User: The target is Enterococcus phosphoglycerate mutase: MTRFYFLRHGITEINEQRRFNGGRVDSPLTPEGIEQTKKLRPFFANLRFDTIYVSPQFRAQTTLQLAVNPNQYVVDERLREFYFGDWEGIPFEDVPKETRQLYRNHPEAFPTADYQMESYEEVFARGKAVVDELARRFPDGHVLIAGHGVHLTLLIQCLLGNGIADFRKDGLLPNASVTIVDYQLHTPQAQLIQWAITGK

The starting nanobody, numbered sequentially, is: QVQLVESGGGLVQPGGSLRLSCAASGFTFSRSIMSWVRQAPGEGFEWVSSINYVGITQDGDSAKGRFTTSRDDAKNTLYLQMSNLQPEDTGVYYCATGPYIIYRLEYDSWGQGTQVTVSS

Modelled complex:
Amino acid sequence: MTRFYFLRHGITEINEQRRFNGGRVDSPLTPEGIEQTKKLRPFFANLRFDTIYVSPQFRAQTTLQLAVNPNQYVVDERLREFYFGDWEGIPFEDVPKETRQLYRNHPEAFPTADYQMESYEEVFARGKAVVDELARRFPDGHVLIAGHGVHLTLLIQCLLGNGIADFRKDGLLPNASVTIVDYQLHTPQAQLIQWAITGK
Amino acid sequence: QVQLVESGGGLVQPGGSLRLSCAASGFTFSRSIMSWVRQAPGEGFEWVSSINYVGITQDGDSAKGRFTTSRDDAKNTLYLQMSNLQPEDTGVYYCATGPYIIYRLEYDSWGQGTQVTVSS
């Protein structure tokens, strides 16, 4: 099996401002986000990875450098955050509450195309493609993937056998957290090793 | 108060080089995302590049392979090294910053700009 380590980026200014933090926006990590991310260094110090993949977005790459500071890594466009379309960067409160509740509580029924968003099926598919490629290349390896809250939470929950309807059942991954999953190519369900490790 | 002051513009021949500087003050430069943006005469703004506080860069299509963005946190200064300049690179070059990047052109603070003119 391939052991995947999924790292969600630290808290950013857009997160702190309660704005939609999607695939076409970026902001610096907050001072708290920097501190929380650096607290992951002891966890990573004892680990070696066969490969490291990261989202092109600054917040993910900054988090990877602060927590791991790797000599080599691959930037992969398929690891971008969910694209919120018309909602990119706007405050949560600028979207009517009923619409936000539908988005949050019924992702399977939410009309993503009406807002120029990616579909959840597309977002899962691009993340799954990365996981399957790396599971094929490193069938007994350790792989680090640095990315984003919505994308990684959806990807992990679907790998574990859940669906789009309930990918938020355990909440989104916390900022500056690591989730570990063992996955074998062509199997229907990955094994959760540890959920949402944060630094101490 | 945020202040951004660009310098280093001028007249160059095609194929020439320039190094632009942006002196920054009034904010925590060492934790910022800094950007270069340009505007050709009679045109809209075009994103040139951005750099985060750990030195990771993103380049617009016009910058790839020709321009290098860097920063010196000890001097609170952003740089743009431009090479192989062409007439289409003519314009006013601005440095910009803000709490976040939306569409890479929406920044809270902009400098006054420095003119770059490329002509034979």
């Amino acid at each position: 099996m391939t052991r995947f380590y999924f790292l969600r980026h630290g808290i950013t200014e857009i997160n702190e401002q309660r704005r939609f933090n999607g695939g076409r926006v970026d902001s610096p990590l907050t001072p708290e986000g920097i501190e929380q991310t650096k607290k992951l260094r002891p966890f990573f110090a004892n680990l070696r990875f066969d490969t490291i993949y990261v989202s092109p977005q600054f917040r993910a790459q900054t988090t990877l450098q602060l927590a791991v500071n790797p000599n080599q890594y691959v930037v992969d466009e398929r690891l971008r955050e969910f694209y919120f379309g018309d909602w990119e960067g706007i405050p949560f409160e600028d979207v009517p509450k009923e619409t936000r509740q539908l988005y949050r509580n019924h992702p399977e029924a939410f009309p993503t195309a009406d807002y120029q968003m990616e579909s959840y099926e597309e977002v899962f598919a691009r993340g799954k493609a990365v996981v399957d490629e790396l599971a094929r290349r490193f069938p007994d390896g350790h792989v680090l993937i640095a990315g984003h809250g919505v994308h990684l939470t959806l990807l992990i929950q679907c790998l574990l056998g859940n669906g789009i309807a309930d990918f938020r059942k355990d909440g989104l991954l916390p900022n500056a957290s690591v989730t570990i999953v063992d996955y074998q190519l062509h199997t229907p369900q990955a094994q959760l090793i540890q959920w949402a490790i944060t630094g101490k | 108060q945020v202040q951004l002051v660009e310098s280093g513009g001028g007249l160059v021949q095609p194929g020439g080089s320039l190094r632009l500087s942006c002196a920054a003050s009034g904010f925590t430069f060492s934790r910022s995302i800094m950007s270069w943006v340009r505007q050709a005469p009679g045109e809209g703004f075009e994103w040139v590049s951005s750099i985060n506080y750990v030195g990771i860069t993103q380049d617009g299509d016009s910058a790839k392979g020709r321009f290098t963005t860097s920063r010196d946190d000890a001097k609170n200064t952003l740089y743009l090294q431009m090479s192989n300049l062409q007439p289409e690179d003519t314009g006013v070059y601005y440095c910009a910053t803000g709490p976040y990047i939306i569409y890479r052109l929406e920044y809270d603070s902009w400098g006054q700009g420095t003119q770059v003119t490329v002509s034979s």

Advisor: All structures and binding effects discussed here are computed, not measured.

User: What does Arg31→Lys + Ile33→Phe do in the nanobody's CDR1?

Advisor: Arg31 grazes target Pro28, Pro31 and Ile34, while Ile33 rests against target Ser27, Pro28 and Phe58. Computed binding goes down relative to the start. No reliable pose emerges, and neither mutation can be singled out.

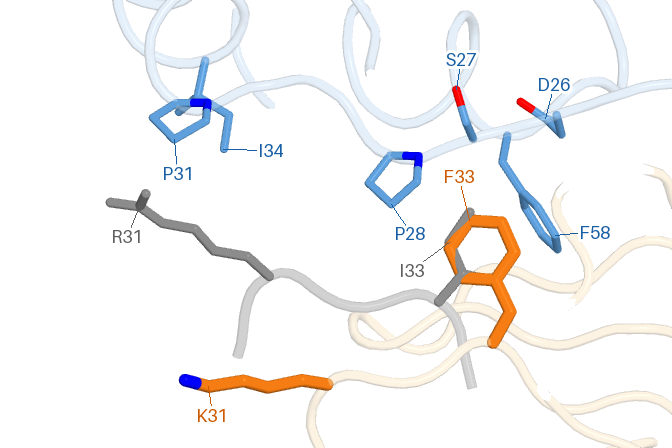
Arg31→Lys + Ile33→Phe, with old side chains gray, new ones orange, and target residues, including Pro28 and Phe58, blue. In every panel, a dashed line is a polar contact in that particular model; the text follows the consensus of the predictions, so the two can differ.

User: And Arg31→Lys + Ile33→Leu + Asn52→Asp + Leu105→Gly?

Advisor: Besides those CDR1 residues, this replaces CDR2's Asn52, which touches target Phe58 and hydrogen-bonds to target Thr62, and CDR3's Leu105, which has no stable contact. The candidate underperforms the start in silico. Its placement is too uncertain to show why.

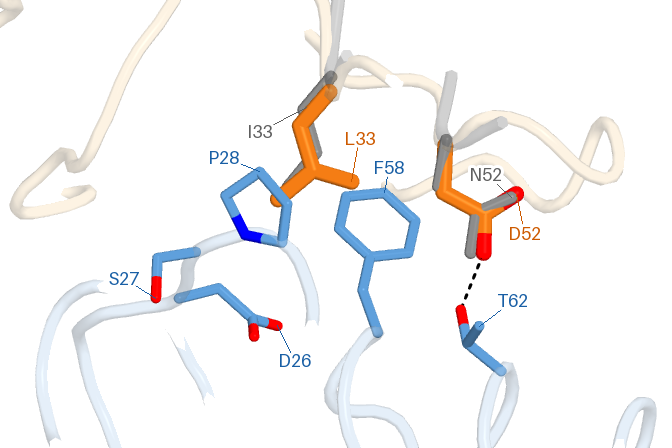
Ile33→Leu + Asn52→Asp near target Pro28, Phe58 and Thr62.

User: What about Thr57→Glu?

Advisor: Thr57, in CDR2, only brushes target Phe58. Predicted affinity is about level, so the start remains the best design so far. Glutamate is just as peripheral, which probably explains the tolerance, and binder Ile56 picks up target Gln65.

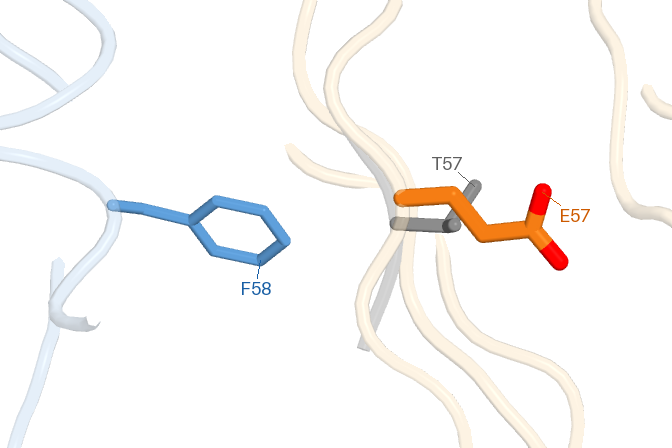
Thr57→Glu beside target Phe58.

User: How does Ser50→Lys + Tyr53→Val + Tyr100→Thr + Ile102→Tyr fare?

Advisor: In CDR2, Ser50 meets target Phe58, and Tyr53 meets target Ile34 and Thr62. In CDR3, Tyr100 touches target Ile14 and hydrogen-bonds to target Arg19, while Ile102 has no consistent partner. Predicted affinity falls, with no dependable pose. Losing two rings or crowding in a lysine could be responsible.

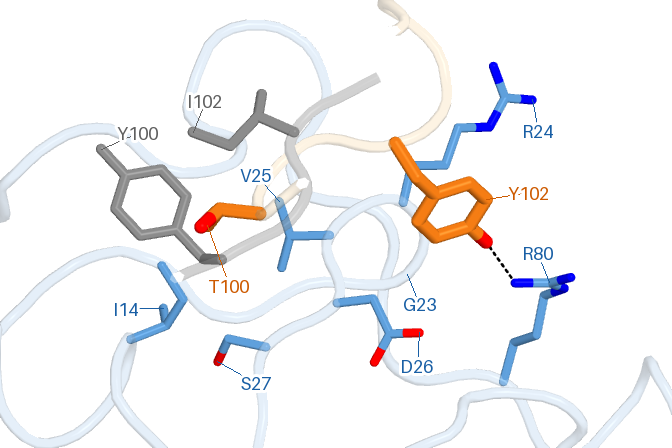
Tyr100→Thr + Ile102→Tyr near target Ile14, Arg24 and Asp26.

User: What happens with Ile33→Val alone?

Advisor: Ile33 lies against target Ser27, Pro28 and Phe58. Computed binding goes down, and the complex becomes uncertain. Valine is just one carbon smaller, suggesting that this patch needs isoleucine's full reach.

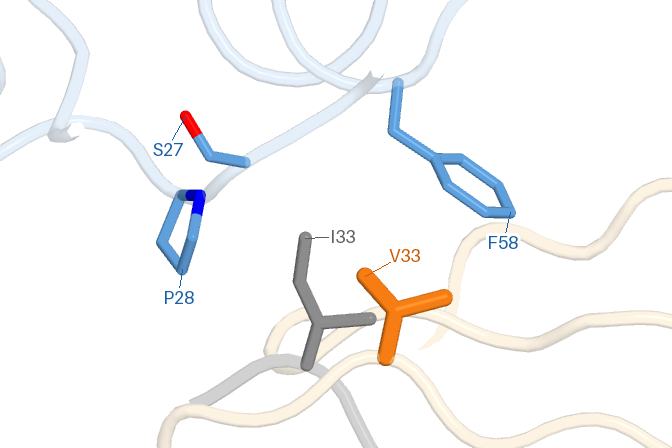
Ile33→Val beside target Ser27, Pro28 and Phe58.

User: And Arg31→Tyr?

Advisor: Arg31 skims target Pro28, Pro31 and Ile34. Tyrosine underperforms in silico and yields no trustworthy pose. A rigid ring may suit this edge less well than a flexible, charged chain.

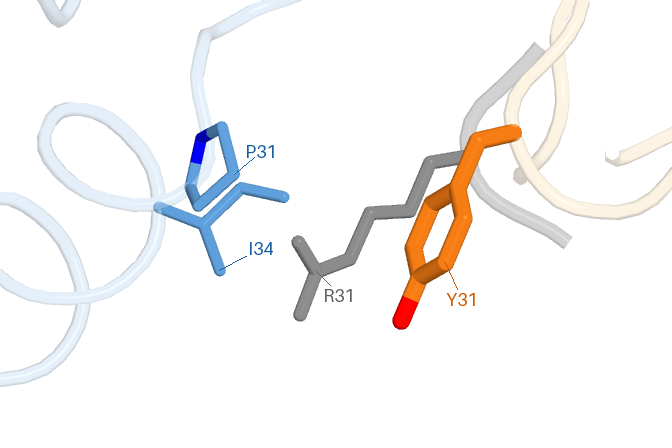
Arg31→Tyr beside target Pro31 and Ile34.

User: What does Ser50→Leu do?

Advisor: Ser50 sits against target Phe58. Predicted affinity falls below the start's. The new contacts are unresolved, but there may be little room here, which would also fit the earlier lysine candidate.

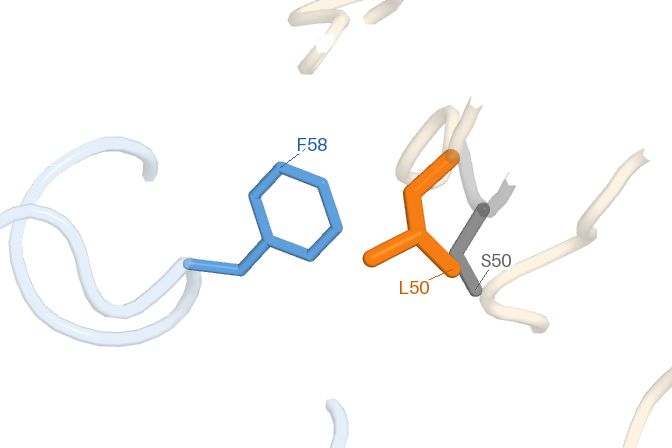
Ser50→Leu beside target Phe58.

User: How about Tyr53→His + Tyr100→Phe?

Advisor: Tyr53 contacts target Ile34 and Thr62, and Tyr100 engages target Ile14 and Arg19. Computed binding goes up, making this the best design so far. His53 keeps only a light touch on its partners. Phe100 gives up the Arg19 hydrogen bond, touches target Ile14 and Gln17, and pairs backbones with target Asp26, while binder Ile102 reaches target Phe58. Smaller rings may let the loops settle, though the mutations' effects cannot be separated.

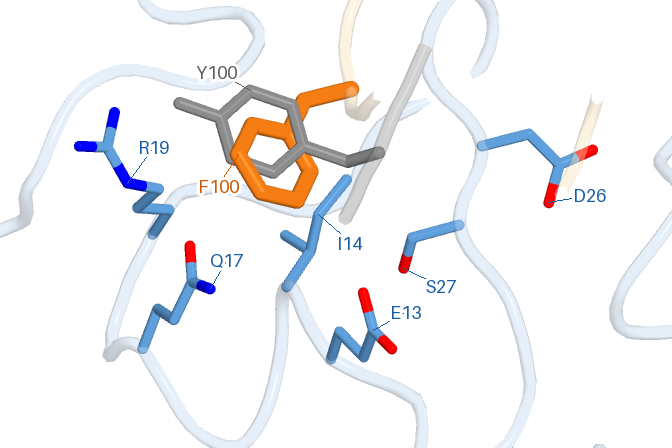
Tyr100→Phe near target Ile14, Gln17, Arg19 and Asp26.

User: On that design, what about Val54→His + Ile56→Trp + Thr57→Ile + Arg104→Asn?

Advisor: In CDR2, Val54 grazes target Thr62, Ile56 leans on target Phe58 and Gln61, and Thr57 brushes that same Phe58. CDR3's Arg104 hydrogen-bonds to target Gly85's backbone. Predicted affinity falls sharply, and no credible pose remains. The added bulk may crowd the target helix.

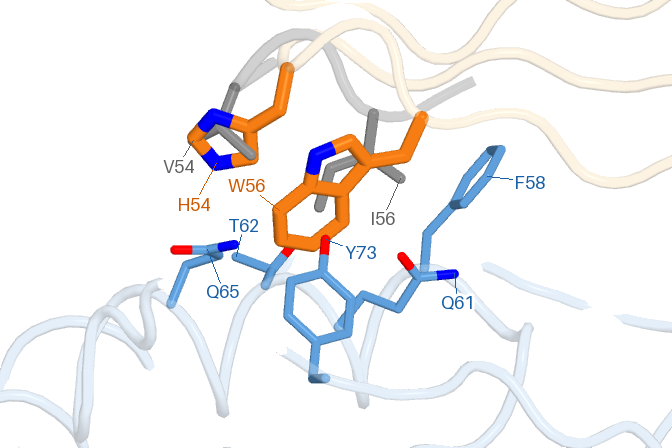
Val54→His + Ile56→Trp near target Phe58, Gln61 and Thr62.

User: And Asn52→Asp by itself?

Advisor: Asn52 touches target Phe58 and hydrogen-bonds to target Thr62. This candidate outperforms the best design so far in silico and replaces it. Aspartate keeps both contacts, perhaps accepting the threonine's hydrogen bond more readily. Binder His53 now bonds to target Leu29's backbone, the backbone bond with target Asp26 passes from binder Phe100 to Ile101, and binder Ile102 leaves target Phe58. This mutation also appeared in a losing combination, so a group's result need not apply to each member.

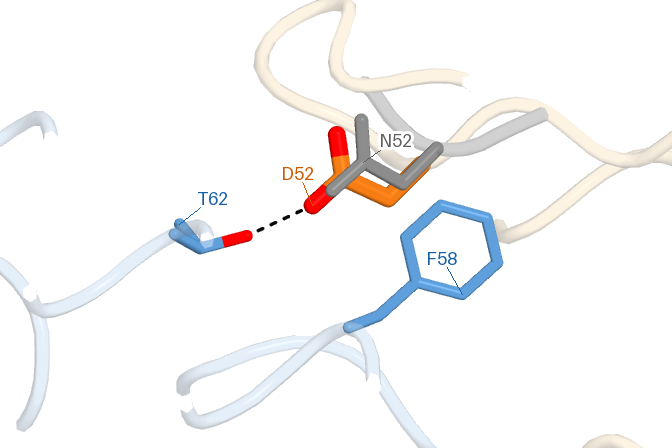
Asn52→Asp beside target Phe58 and Thr62.

User: What comes of Arg31→Thr + Ile56→Val + Phe100→Arg + Arg104→Tyr?

Advisor: Arg31 now meets target Pro31; Ile56, target Phe58, Gln61 and Gln65; and Phe100, target Ile14, Arg19 and Gly89. Arg104 has no lasting contact. Computed binding goes down steeply, leaving the pose uncertain. Lost packing, or repulsion between binder Arg100 and target Arg19, may contribute.

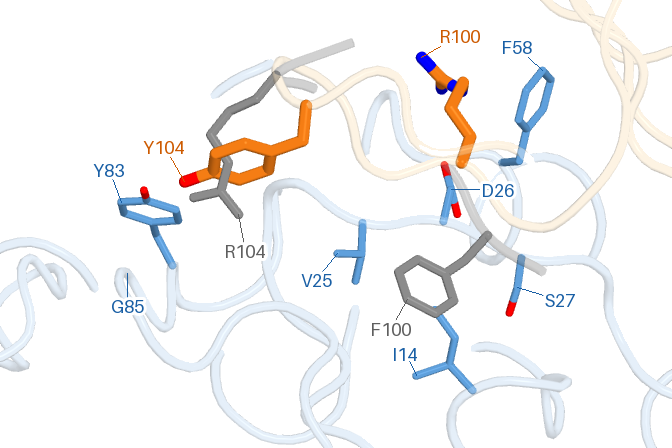
Phe100→Arg + Arg104→Tyr near target Ile14, Asp26 and Gly85.

User: And Asp52→Leu + Thr57→Ile?

Advisor: Asp52 contacts target Phe58 and Thr62, while Thr57 hardly reaches that Phe58. The pair underperforms by a wide margin in silico and cannot be placed reliably. Leucine's side chain cannot hydrogen-bond to target Thr62, a plausible cause, though Thr57→Ile may also matter.

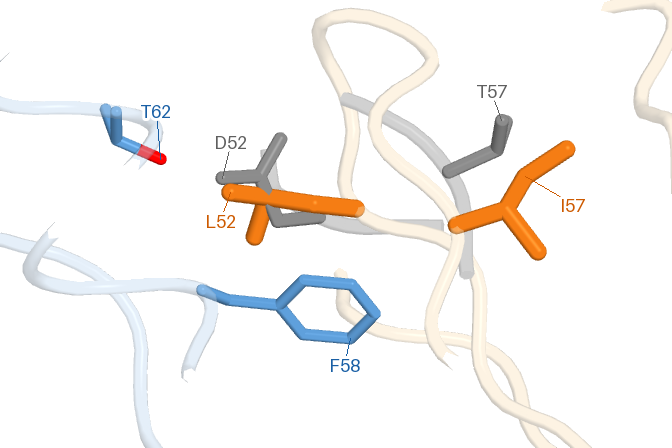
Asp52→Leu + Thr57→Ile beside target Phe58 and Thr62.

User: How does Val54→Ile + Ile101→Tyr + Leu105→Gly + Tyr107→Phe fare?

Advisor: Val54 rests on target Thr62. In CDR3, Ile101 pairs backbones with target Asp26 and touches target Phe58, while Leu105 and Tyr107 lack stable contacts. Predicted affinity rises greatly, and all four mutations carry forward.

Ile54 extends to target Leu66, and Tyr101 keeps the old contacts while also lying against target Asp26. Gly105 and Phe107 still have no regular partners. Binder Tyr103 gains hydrogen bonds to target Arg24 and Asp26 and contact with target Val25, although binder Phe100 leaves target Arg19. Fuller packing and a reseated CDR3 are likely reasons, but no single mutation can be credited.

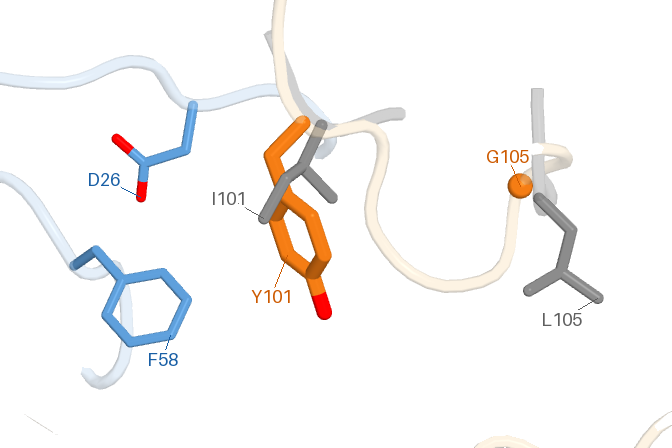
Ile101→Tyr + Leu105→Gly with target Asp26 and Phe58.

User: What about Ile54→Leu?

Advisor: Ile54 spans target Thr62 and Leu66. Computed binding goes down markedly. Leucine touches both, but binder His53 loses its packing and hydrogen bond with target Leu29. Binder Phe100 trades target Gly89 for Arg19, and binder Ile56 adds target Thr62. Moving the side chain's branch point seems to unsettle neighboring contacts.

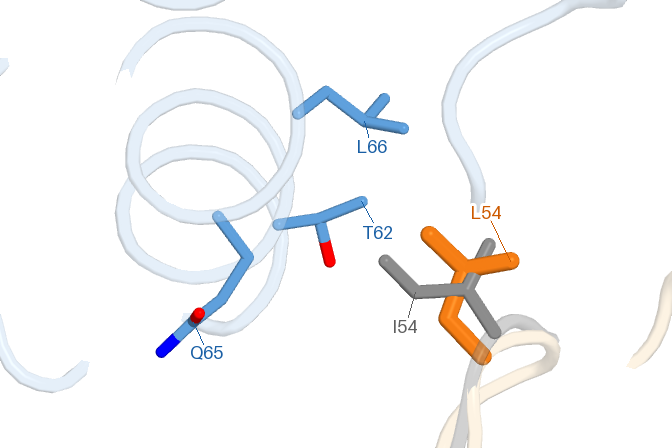
Ile54→Leu beside target Thr62, Gln65 and Leu66.

User: And Ile33→Met?

Advisor: Ile33 now covers target Asp26, Ser27, Pro28 and Phe58. Methionine heavily underperforms in silico. It keeps those partners, and only a backbone hydrogen bond from binder Tyr103 to target Arg24 disappears, so the contacts explain little. Together with the valine result, this suggests that isoleucine's exact shape matters.

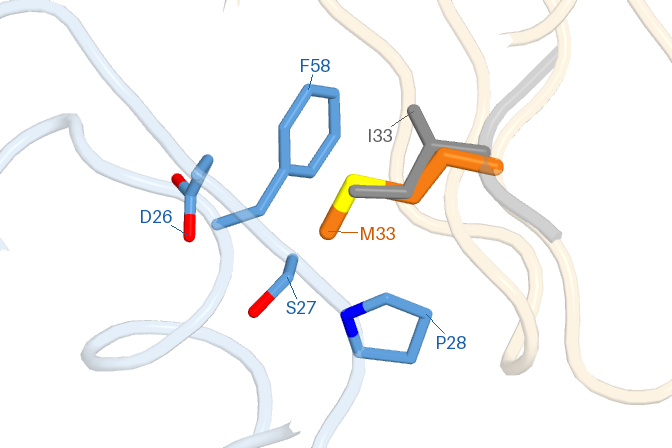
Ile33→Met beside target Asp26, Ser27, Pro28 and Phe58.

User: What does Phe100→Gly do?

Advisor: Phe100 sits against target Ile14, Val25 and Gly89. Predicted affinity falls a long way. Glycine merely skims target Arg24, Val25 and Asp26. Binder Tyr101 leaves target Asp26 and Phe58 for Glu88, and binder Tyr103 reaches target Arg80. The ring probably helps hold CDR3 in position.

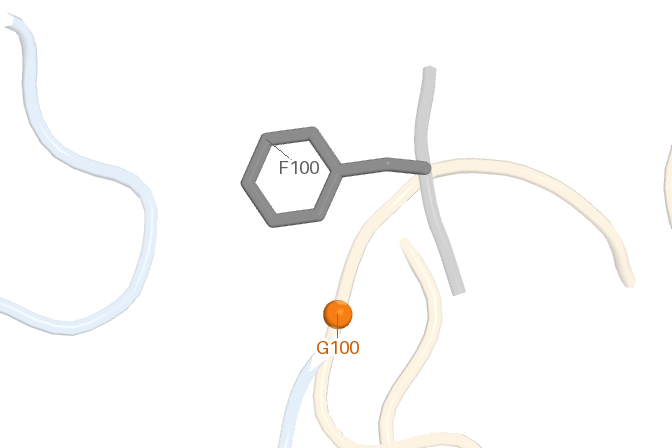
Phe100→Gly, with the old binder overlaid on the new pose.

User: Which design comes out best overall?

Advisor: It carries Asn52→Asp + Tyr53→His + Val54→Ile + Tyr100→Phe + Ile101→Tyr + Leu105→Gly + Tyr107→Phe. It far outperforms the start in silico, with a confidently predicted interface.

Its sequence is: QVQLVESGGGLVQPGGSLRLSCAASGFTFSRSIMSWVRQAPGEGFEWVSSIDHIGITQDGDSAKGRFTTSRDDAKNTLYLQMSNLQPEDTGVYYCATGPFYIYRGEFDSWGQGTQVTVSS

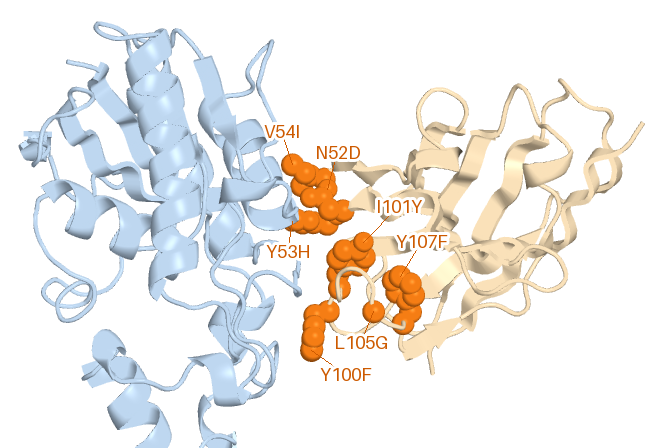
The final complex, with the target pale blue, the binder pale orange and mutated side chains as orange spheres.

User: What does this target want from a binder?

Advisor: The predictions favor surrounding target Phe58 with binder Ile33, a small Ser50, Asp52, Ile56, Gln58 and Tyr101. Along the target helix, they favor a hydrogen-bond acceptor at binder position 52 for target Thr62, and isoleucine at 54 reaching target Leu66. The target loop from Arg24 to Leu29 offers hydrogen bonds to binder His53, Tyr101 and Tyr103, while an aromatic ring at binder position 100 covers target Ile14. Binder Arg31 adds a salt bridge to target Glu13.

They disfavor reshaping binder Ile33 or Ile54, even conservatively, enlarging Ser50, putting tyrosine at 31, or removing the ring at 100. Bulky residues at 54 and 56 and a nonpolar one at 52 also look risky, though that evidence comes only from combined mutations.